# Reading a Mixed-Charge Surface: A Nanobody against a DUF6894 Domain

How does a binder settle on a surface where acidic, basic and greasy side chains sit close together? A charge that suits one neighbor may repel the next, and a bulky group that covers the greasy part may crowd the rest.

The target is a DUF6894 domain-containing protein from Devosia, and the sequence used may be only one domain of it. The binder is a nanobody, a single antibody domain that reaches its target mainly through three loops, CDR1 to CDR3. Every structure and every verdict below is computed: each reports how a prediction model sees the interface, not what a laboratory has measured.

Target sequence: MPKFTFETQRSDEETEPDFVTGEFDTVEHARREANQAFHEMAMDVRPSAELSTVRVTVKDDQGRIVARRVARFEAEDINP

Starting binder sequence: QVQLQESGGGLVQAGGSLRLSCAASGSTDRLNIMGWYRQAPGKLRELVAAINRRGSTVYADSVKGRFTISRDNAKNTVYLQMNSLKAEDTAVYYCNAERNGVLDIEAYWGQGTQVTVSS

Predicted complex (target, then binder):
Amino acid sequence: MPKFTFETQRSDEETEPDFVTGEFDTVEHARREANQAFHEMAMDVRPSAELSTVRVTVKDDQGRIVARRVARFEAEDINP
Amino acid sequence: QVQLQESGGGLVQAGGSLRLSCAASGSTDRLNIMGWYRQAPGKLRELVAAINRRGSTVYADSVKGRFTISRDNAKNTVYLQMNSLKAEDTAVYYCNAERNGVLDIEAYWGQGTQVTVSS
Repeated sequence: MPKFTFETQRSDEETEPDFVTGEFDTVEHARREANQAFHEMAMDVRPSAELSTVRVTVKDDQGRIVARRVARFEAEDINP
Repeated sequence: QVQLQESGGGLVQAGGSLRLSCAASGSTDRLNIMGWYRQAPGKLRELVAAINRRGSTVYADSVKGRFTISRDNAKNTVYLQMNSLKAEDTAVYYCNAERNGVLDIEAYWGQGTQVTVSS
């Protein structure tokens, strides 16, 4: 089965991208796995005064990006 | 802009070893992932290995146990130690680097270095 690389990153500036491979029969199956991983990571974000970003990027075995999911989280205390 | 310069390719007998290097220059802050791909004549380009800034790695199954990727973050250089080379390792090897932006990833590619394994 085709192998895909999933690059995951949280932009809290101290976290480097992690990556792992998985085998899926289709690009569409790999994209669905990206959605699931993305949702799980997004649910784990704790909003802060700094910008937080969650990104999942899927690459095929040729290095081509076949999926990207990105969310940006902000929180602001008013009258601090 | 990032420029990647590969070196270390060449002709080697089967069972031999080579070490590839790729130095990045230019705007090299946030080169979070560096790696190697290869392309043999008549074949599609394929991932060989990749490494992040913390040293976490991935390898193609065909090279696992024989190739080792490493990086020197201070020099923005990635290395590929290739041991126990086989004829099927013959290919042009391309350095790849990804520079992270806030919402996007900038990918850069080297020009490639030829590795030829003879019996």

Numbering runs sequentially along each chain, so it differs from standard antibody schemes. The target site is largely strands. Glu7 and Asp18 bring negative charge, Lys59, Arg55, Arg68 and Arg72 bring positive charge, and Phe19, Val20 and Val70 are hydrophobic. The starting binder has no reliably predicted placement on this surface. Each candidate applies its substitutions to the current lead, which at first is the starting binder.

## I33F/R54Y

Would I33F in CDR1 with R54Y in CDR2 leave the binder binding the target any differently from the current lead? Yes, more weakly, by prediction. The current lead stays. Neither residue has a dependable placement before or after the change, so the contacts cannot say why. Both substitutions introduce an aromatic ring, and R54Y also removes a positive charge, but the two effects are not separated.

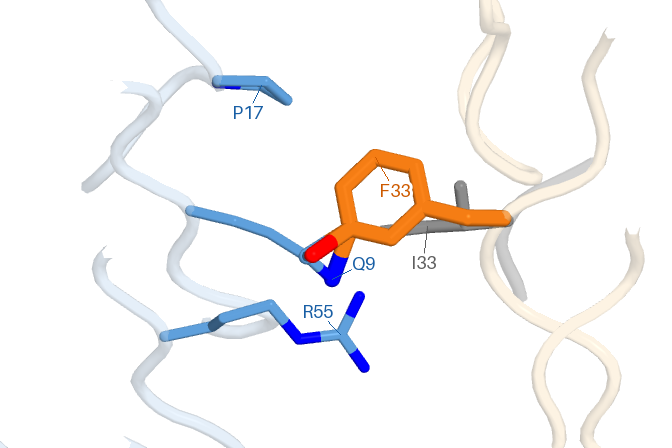
I33F, with the old binder laid onto the new pose: old side chain gray, new one orange, and the target's Gln9, Pro17 and Arg55 blue. The close-ups each come from a single predicted structure, whose polar contacts are dashed; a bond that most other predictions lack is treated as absent in the text.

## S56W/E98Q

Rank S56W in CDR2 with E98Q in CDR3 against the current lead: which is predicted to bind more strongly? The current lead does, and it is kept. The model again offers no trustworthy position for either residue. Trp56 is far larger than serine, and Gln98 gives up glutamate's negative charge. On a site with several basic residues, that lost charge may matter, though this is only an inference.

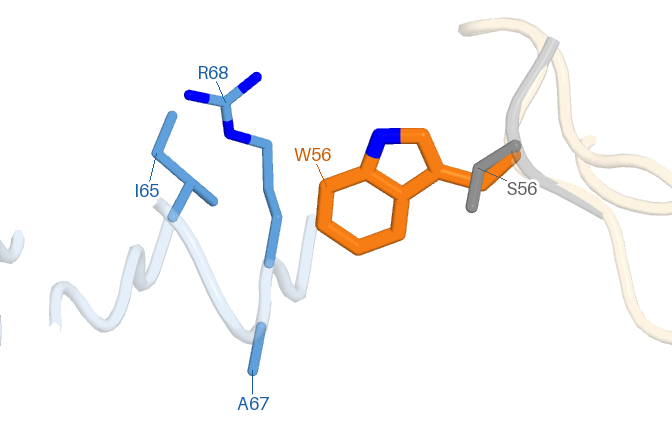
S56W, with the old binder laid onto the new pose, near the target's Ile65, Ala67 and Arg68.

## I51Q/N100Q/L103W

Should the candidate with I51Q in CDR2 and N100Q/L103W in CDR3 bind the target worse than the current lead? No, about the same, by prediction, so the lead does not change. Some contacts do emerge where none could be trusted before. Gln100 hydrogen-bonds to the target's Glu7 and rests against Pro17, Trp103 lies against Arg72, and Gln51 just grazes Phe19. These contacts suit the residues' polarity and size, yet they bring no predicted gain.

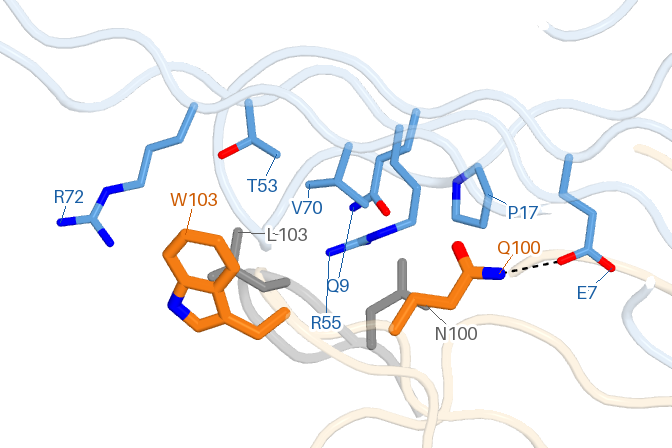
N100Q and L103W near the target's Glu7, Gln9, Pro17, Thr53, Arg55, Val70 and Arg72.

## A50Y/N52A

Is A50Y/N52A, both in CDR2, tolerated without loss of affinity? Yes, with predicted affinity essentially unchanged, and the current lead stays. One substitution adds a large aromatic ring and the other removes a polar side chain, but neither position is reliably placed in either version. The equal ranking therefore says little about what residues 50 and 52 do once a binder is docked.

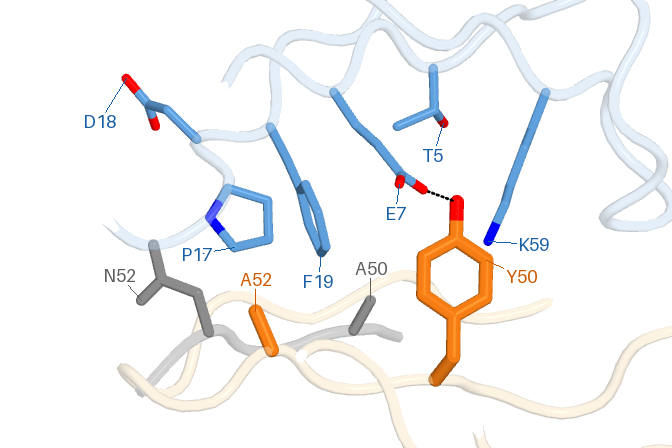
A50Y and N52A near the target's Thr5, Glu7, Pro17, Asp18, Phe19 and Lys59.

## E98D/N100Q/L103W

Would E98D/N100Q/L103W, all in CDR3, leave the binder binding the target any differently from the current lead? Yes, far more strongly, by prediction. All three substitutions are carried forward in a new lead.

The loop now has defined partners. Asp98 forms a salt bridge with the target's Lys59. Gln100 hydrogen-bonds to Gln9 and lies along Arg55. Trp103 covers Val70 and Arg72, while its backbone hydrogen-bonds to Arg68. Asp98 facing a lysine is a plausible source of strength. Still, N100Q/L103W came earlier with I51Q and gave no gain, so the difference could lie in adding E98D, in leaving out I51Q, or in both.

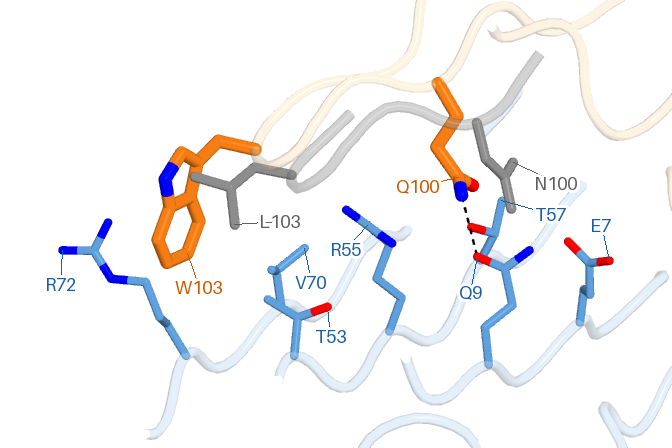
L103W and N100Q near the target's Glu7, Gln9, Thr53, Arg55, Thr57, Val70 and Arg72.

## I51T/R54H/S56T

Rank I51T/R54H/S56T, a CDR2 trio, against the current lead: which is predicted to bind more strongly? The current lead, by a wide margin, and it remains in place. In it, Arg54 lies against the target's Pro17, Ser56 sits against Phe19, and Ile51 touches Phe19 lightly. With the trio, none of the three is reliably placed. His54 is shorter than arginine and may cover Pro17 less well, but the share of each substitution is unknown.

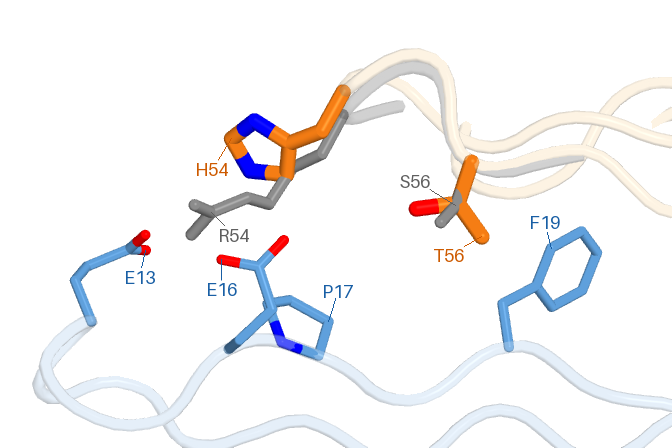
R54H and S56T, with the variant laid onto the earlier design's pose, near the target's Glu13, Glu16, Pro17 and Phe19.

## R54L/Y59I/V102A

Should the candidate with R54L and Y59I in CDR2 and V102A in CDR3 bind the target worse than the current lead? Yes, far worse, by prediction, and the lead is kept. Arg54 rests on Pro17, whereas Leu54 moves against Glu16, where a hydrophobic side chain is a poor partner for a charged one. Tyr59 loses a light touch on Lys3, and the unchanged Asn52 no longer lies against Glu7. Ala102 keeps its backbone hydrogen bond to Arg55 and adds one to Arg72, so that backbone link evidently does not rescue the candidate.

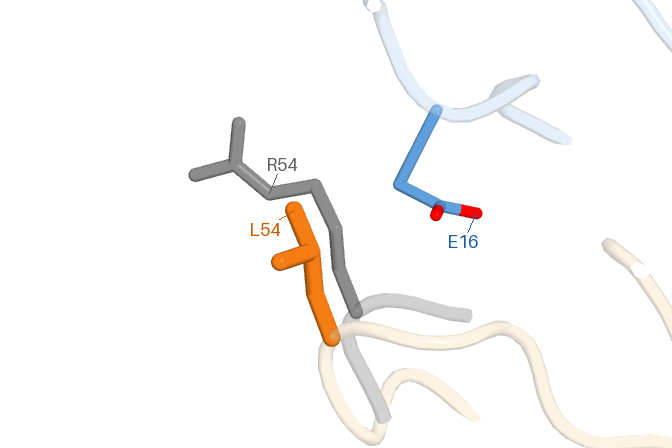
R54L, with the old binder laid onto the new pose, near the target's Glu16.

## N52L/D98Y/V102I

Is N52L in CDR2 with D98Y/V102I in CDR3 tolerated without loss of affinity? No, a large loss is predicted, and the current lead stays. There, Asn52 hydrogen-bonds to the target's Glu7 and also lies against Phe19, Asp98 bridges to Lys59, and Val102 makes a backbone hydrogen bond to Arg55. None of these contacts is confidently retained. Tyr98 has no negative charge to offer Lys59, which may explain part of the loss.

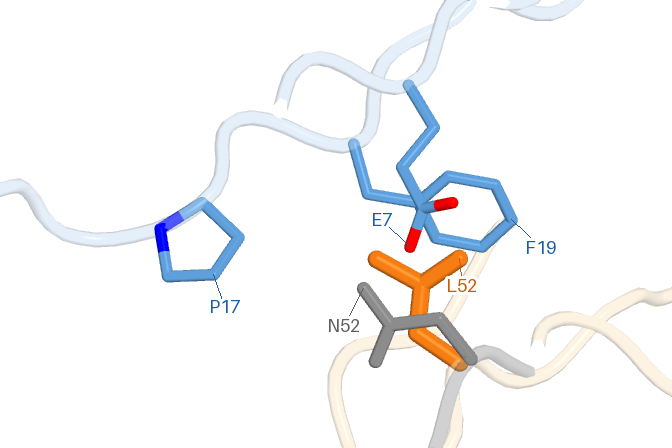
N52L, with the variant laid onto the earlier design's pose, near the target's Glu7, Pro17 and Phe19.

## R54N/G101V

Would R54N in CDR2 with G101V in CDR3 leave the binder binding the target any differently from the current lead? Yes, far more weakly, by prediction, so nothing is carried forward. Arg54's packing against Pro17 and Gly101's backbone hydrogen bond to Arg55 both disappear from any dependable pose. Val101 brings bulk to a position that held none, and the loop may not accommodate it. R54N could be equally responsible.

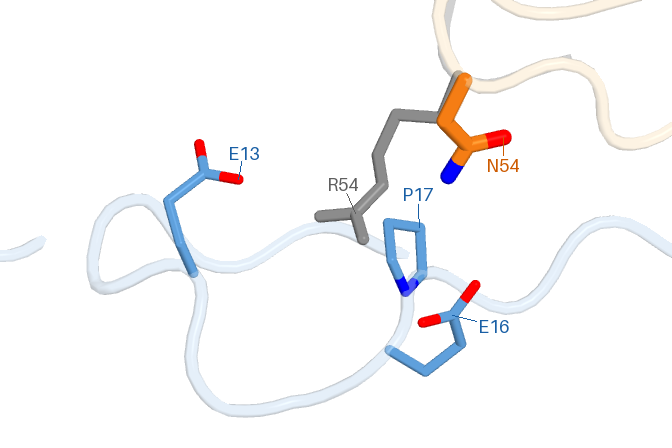
R54N, with the variant laid onto the earlier design's pose, near the target's Glu13, Glu16 and Pro17.

## N96D/D104G

Rank N96D/D104G, both in CDR3, against the current lead: which is predicted to bind more strongly? The current lead, by far, and it is retained. Its Asn96 hydrogen-bonds to the target's Lys59, and its Asp104 comes only lightly into contact with Arg68. Neither new residue is reliably placed. An aspartate near a lysine would seem favorable, so charge at position 96 does not explain the result. The missing acid at 104 may contribute.

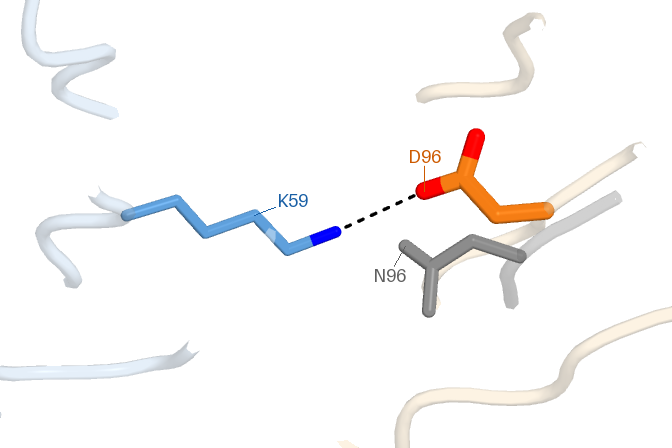
N96D near the target's Lys59.

## S56T/D98Q/Q100R

Should the candidate with S56T in CDR2 and D98Q/Q100R in CDR3 bind the target worse than the current lead? Yes, far worse, by prediction, and the lead holds. Ser56 had rested on Phe19, Asp98 had bridged to Lys59, and Gln100 had hydrogen-bonded to Gln9 while lying along Arg55. All three placements become unreliable. Both CDR3 substitutions shift the loop toward positive charge, a likely handicap beside Lys59 and Arg55.

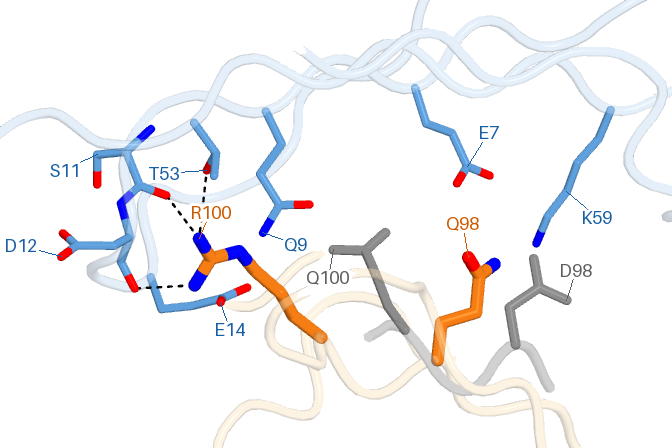
Q100R and D98Q near the target's Glu7, Gln9, Ser11, Asp12, Glu14, Thr53 and Lys59.

## G101S/A107S

Is G101S/A107S, both in CDR3, tolerated without loss of affinity? Yes, and predicted affinity even improves. Both serines are carried forward in the new lead.

The backbone contacts rearrange. Residue 101 switches its backbone hydrogen bond from the target's Arg55 to Arg68, and Val102 makes the same switch, while Trp103 gives up its own backbone bond to Arg68. Ser107 lightly touches Lys59 and Gly63 as well as Ile65, the only one of these that Ala107 reached. This is an exchange more than a clear surplus, so the contacts only partly explain the gain. Serine is at least small enough to fit where glycine did.

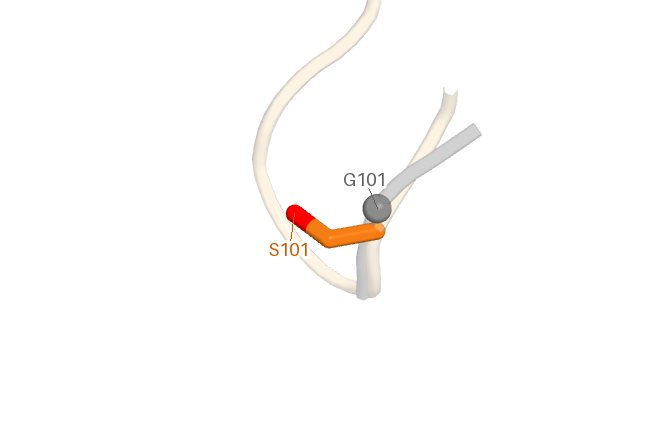
G101S, with no target residue close enough to be drawn.

## I51P/N96Y/I105R

Would I51P in CDR2 with N96Y/I105R in CDR3 leave the binder binding the target any differently from the current lead? Yes, far more weakly, by prediction, and the lead stands. Ile51's slight touch on Phe19, Asn96's hydrogen bond to Lys59 and Ile105's packing against Ile65 and Arg68 all lose their dependable placement. Arg105 would put a positive charge near Arg68, a plausible source of repulsion, though the other two substitutions may also do harm.

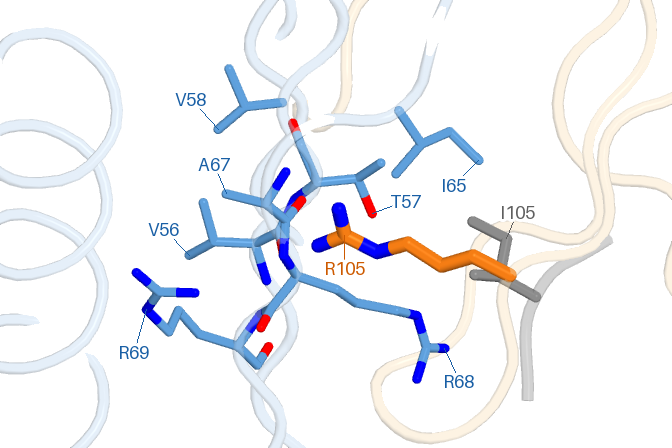
I105R, with the variant laid onto the earlier design's pose, near the target's Val56, Thr57, Val58, Ile65, Ala67, Arg68 and Arg69.

## N96Q/S101Q

Rank N96Q/S101Q, both in CDR3, against the current lead: which is predicted to bind more strongly? The current lead, by a wide margin, so it is kept. Gln96 only brushes Lys59, where Asn96 hydrogen-bonded to it. Gln101 trades the backbone bond to Arg68 for a faint touch on Arg55. Elsewhere, Asn32 and Asn52 lose their hydrogen bonds to Glu7. New contacts do form, including an Asp104 salt bridge with Arg68, but they do not compensate. Both glutamines are longer than the residues they replace, which may push the loop out of register.

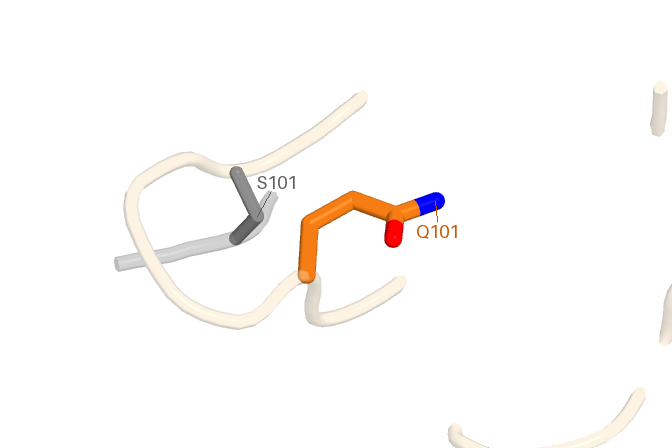
S101Q, with no target residue close enough to be drawn.

## N52T/D98Q

Should the candidate with N52T in CDR2 and D98Q in CDR3 bind the target worse than the current lead? Yes, far worse, by prediction, and the lead is unchanged. Asn52's hydrogen bond to Glu7 and Asp98's salt bridge with Lys59 are no longer reliably seen. Gln98 is polar but uncharged, so it cannot replace the salt bridge. How much N52T adds to the damage is not isolated.

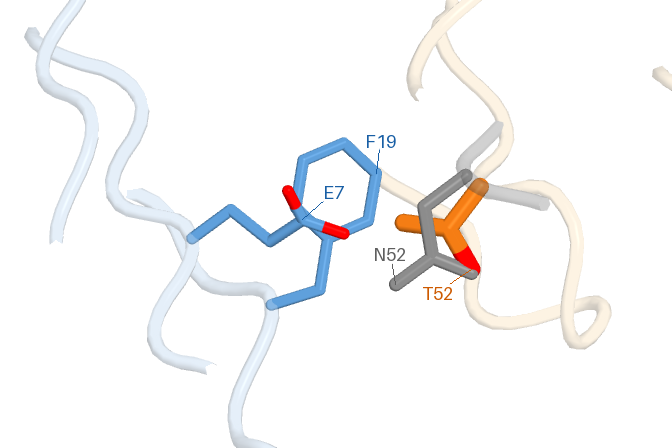
N52T, with the variant laid onto the earlier design's pose, near the target's Glu7 and Phe19.

## I51Q/R53D

Is I51Q/R53D, both in CDR2, tolerated without loss of affinity? Yes, and a large improvement is predicted. Both substitutions are carried forward.

The new side chains themselves show little reason for it. Gln51 touches Phe19 as lightly as Ile51 did, and Asp53 comes close to the target's Glu7, a like charge. The gains are at neighbors: Arg54 forms a salt bridge with Asp18, and Gln100 packs on Arg55 and hydrogen-bonds to Thr57. Val102's backbone bond to Arg68 and Trp103's packing on Val70 are lost. The opposite charges of Arg54 and Asp18 probably help, but which substitution brings this about is unknown.

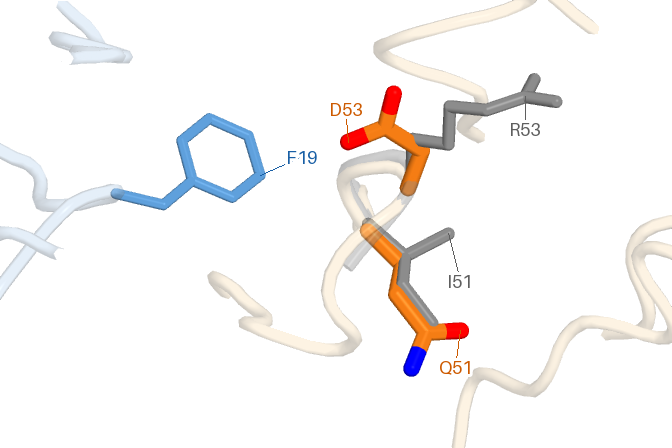
I51Q and R53D near the target's Phe19.

## A50S/R54K/Q100P

Would A50S/R54K in CDR2 with Q100P in CDR3 leave the binder binding the target any differently from the current lead? Yes, far more weakly, by prediction, and the lead remains. Ser50 still packs on Phe19, as Ala50 did. Arg54, however, had salt bridges with Glu7 and Asp18 and a hydrogen bond to the backbone of Thr8, while Lys54 merely lies against Pro17. Pro100 only skims Arg55 and loses the hydrogen bonds Gln100 made to Thr57 and Arg68. Lysine keeps the positive charge, so charge alone seems insufficient at position 54. New CDR3 contacts to Arg55 and Arg68 do not offset the losses.

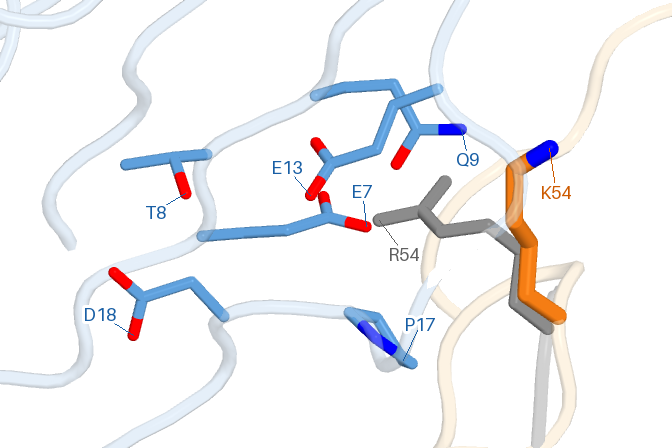
R54K near the target's Glu7, Thr8, Gln9, Glu13, Pro17 and Asp18.

## The best design

The overall best is the lead that carries I51Q, R53D, E98D, N100Q, G101S, L103W and A107S. It is predicted to bind far more strongly than the starting binder, with a confidently modelled interface.

Final binder sequence: QVQLQESGGGLVQAGGSLRLSCAASGSTDRLNIMGWYRQAPGKLRELVAAQNDRGSTVYADSVKGRFTISRDNAKNTVYLQMNSLKAEDTAVYYCNADRQSVWDIESYWGQGTQVTVSS

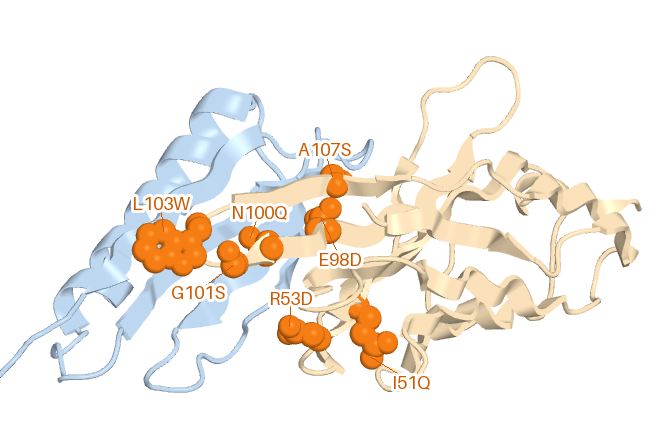
The whole final complex, with the target pale blue, the binder pale orange, and side chains that differ from the start shown as orange spheres.

## What this target wants from a binder

The predictions favor a division of labor. CDR2 faces the acidic and greasy part of the site, while CDR3 faces the basic part.

In CDR2, they favor arginine at 54, which reaches Glu7 and Asp18. Tyrosine, histidine, leucine, asparagine and lysine there all came in weaker candidates, though always with companions. Asparagine at 52 hydrogen-bonds to the same two acids; leucine and threonine came with large losses, while alanine was neutral only before the binder had a settled pose. Small residues at 50 and 56 sit against Phe19, and neither tryptophan nor threonine at 56 came with a gain. Asp53 belongs to the best design, but its closeness to Glu7 makes it a poor general rule.

In CDR3, they favor aspartate at 98, opposite Lys59. Every candidate with an uncharged residue there fell behind, again never in isolation. Asparagine at 96 also serves Lys59, and aspartate, tyrosine and glutamine all accompanied large losses. Glutamine at 100 suits the polar and basic surroundings of Thr57, Arg55 and Arg68, where arginine and proline did not prosper. Position 101 appears to want a small residue: serine came with a gain, valine and glutamine with losses. Tryptophan at 103 lies over Arg72, and isoleucine at 105 packs on Ile65 and Arg68.

What to avoid, then, is added positive charge in CDR3, loss of the acid at 98, bulk at 101, and any replacement of Arg54 chosen for charge alone. Because nearly every lesson comes from substitutions made together, single changes at these positions would be the clearest next test.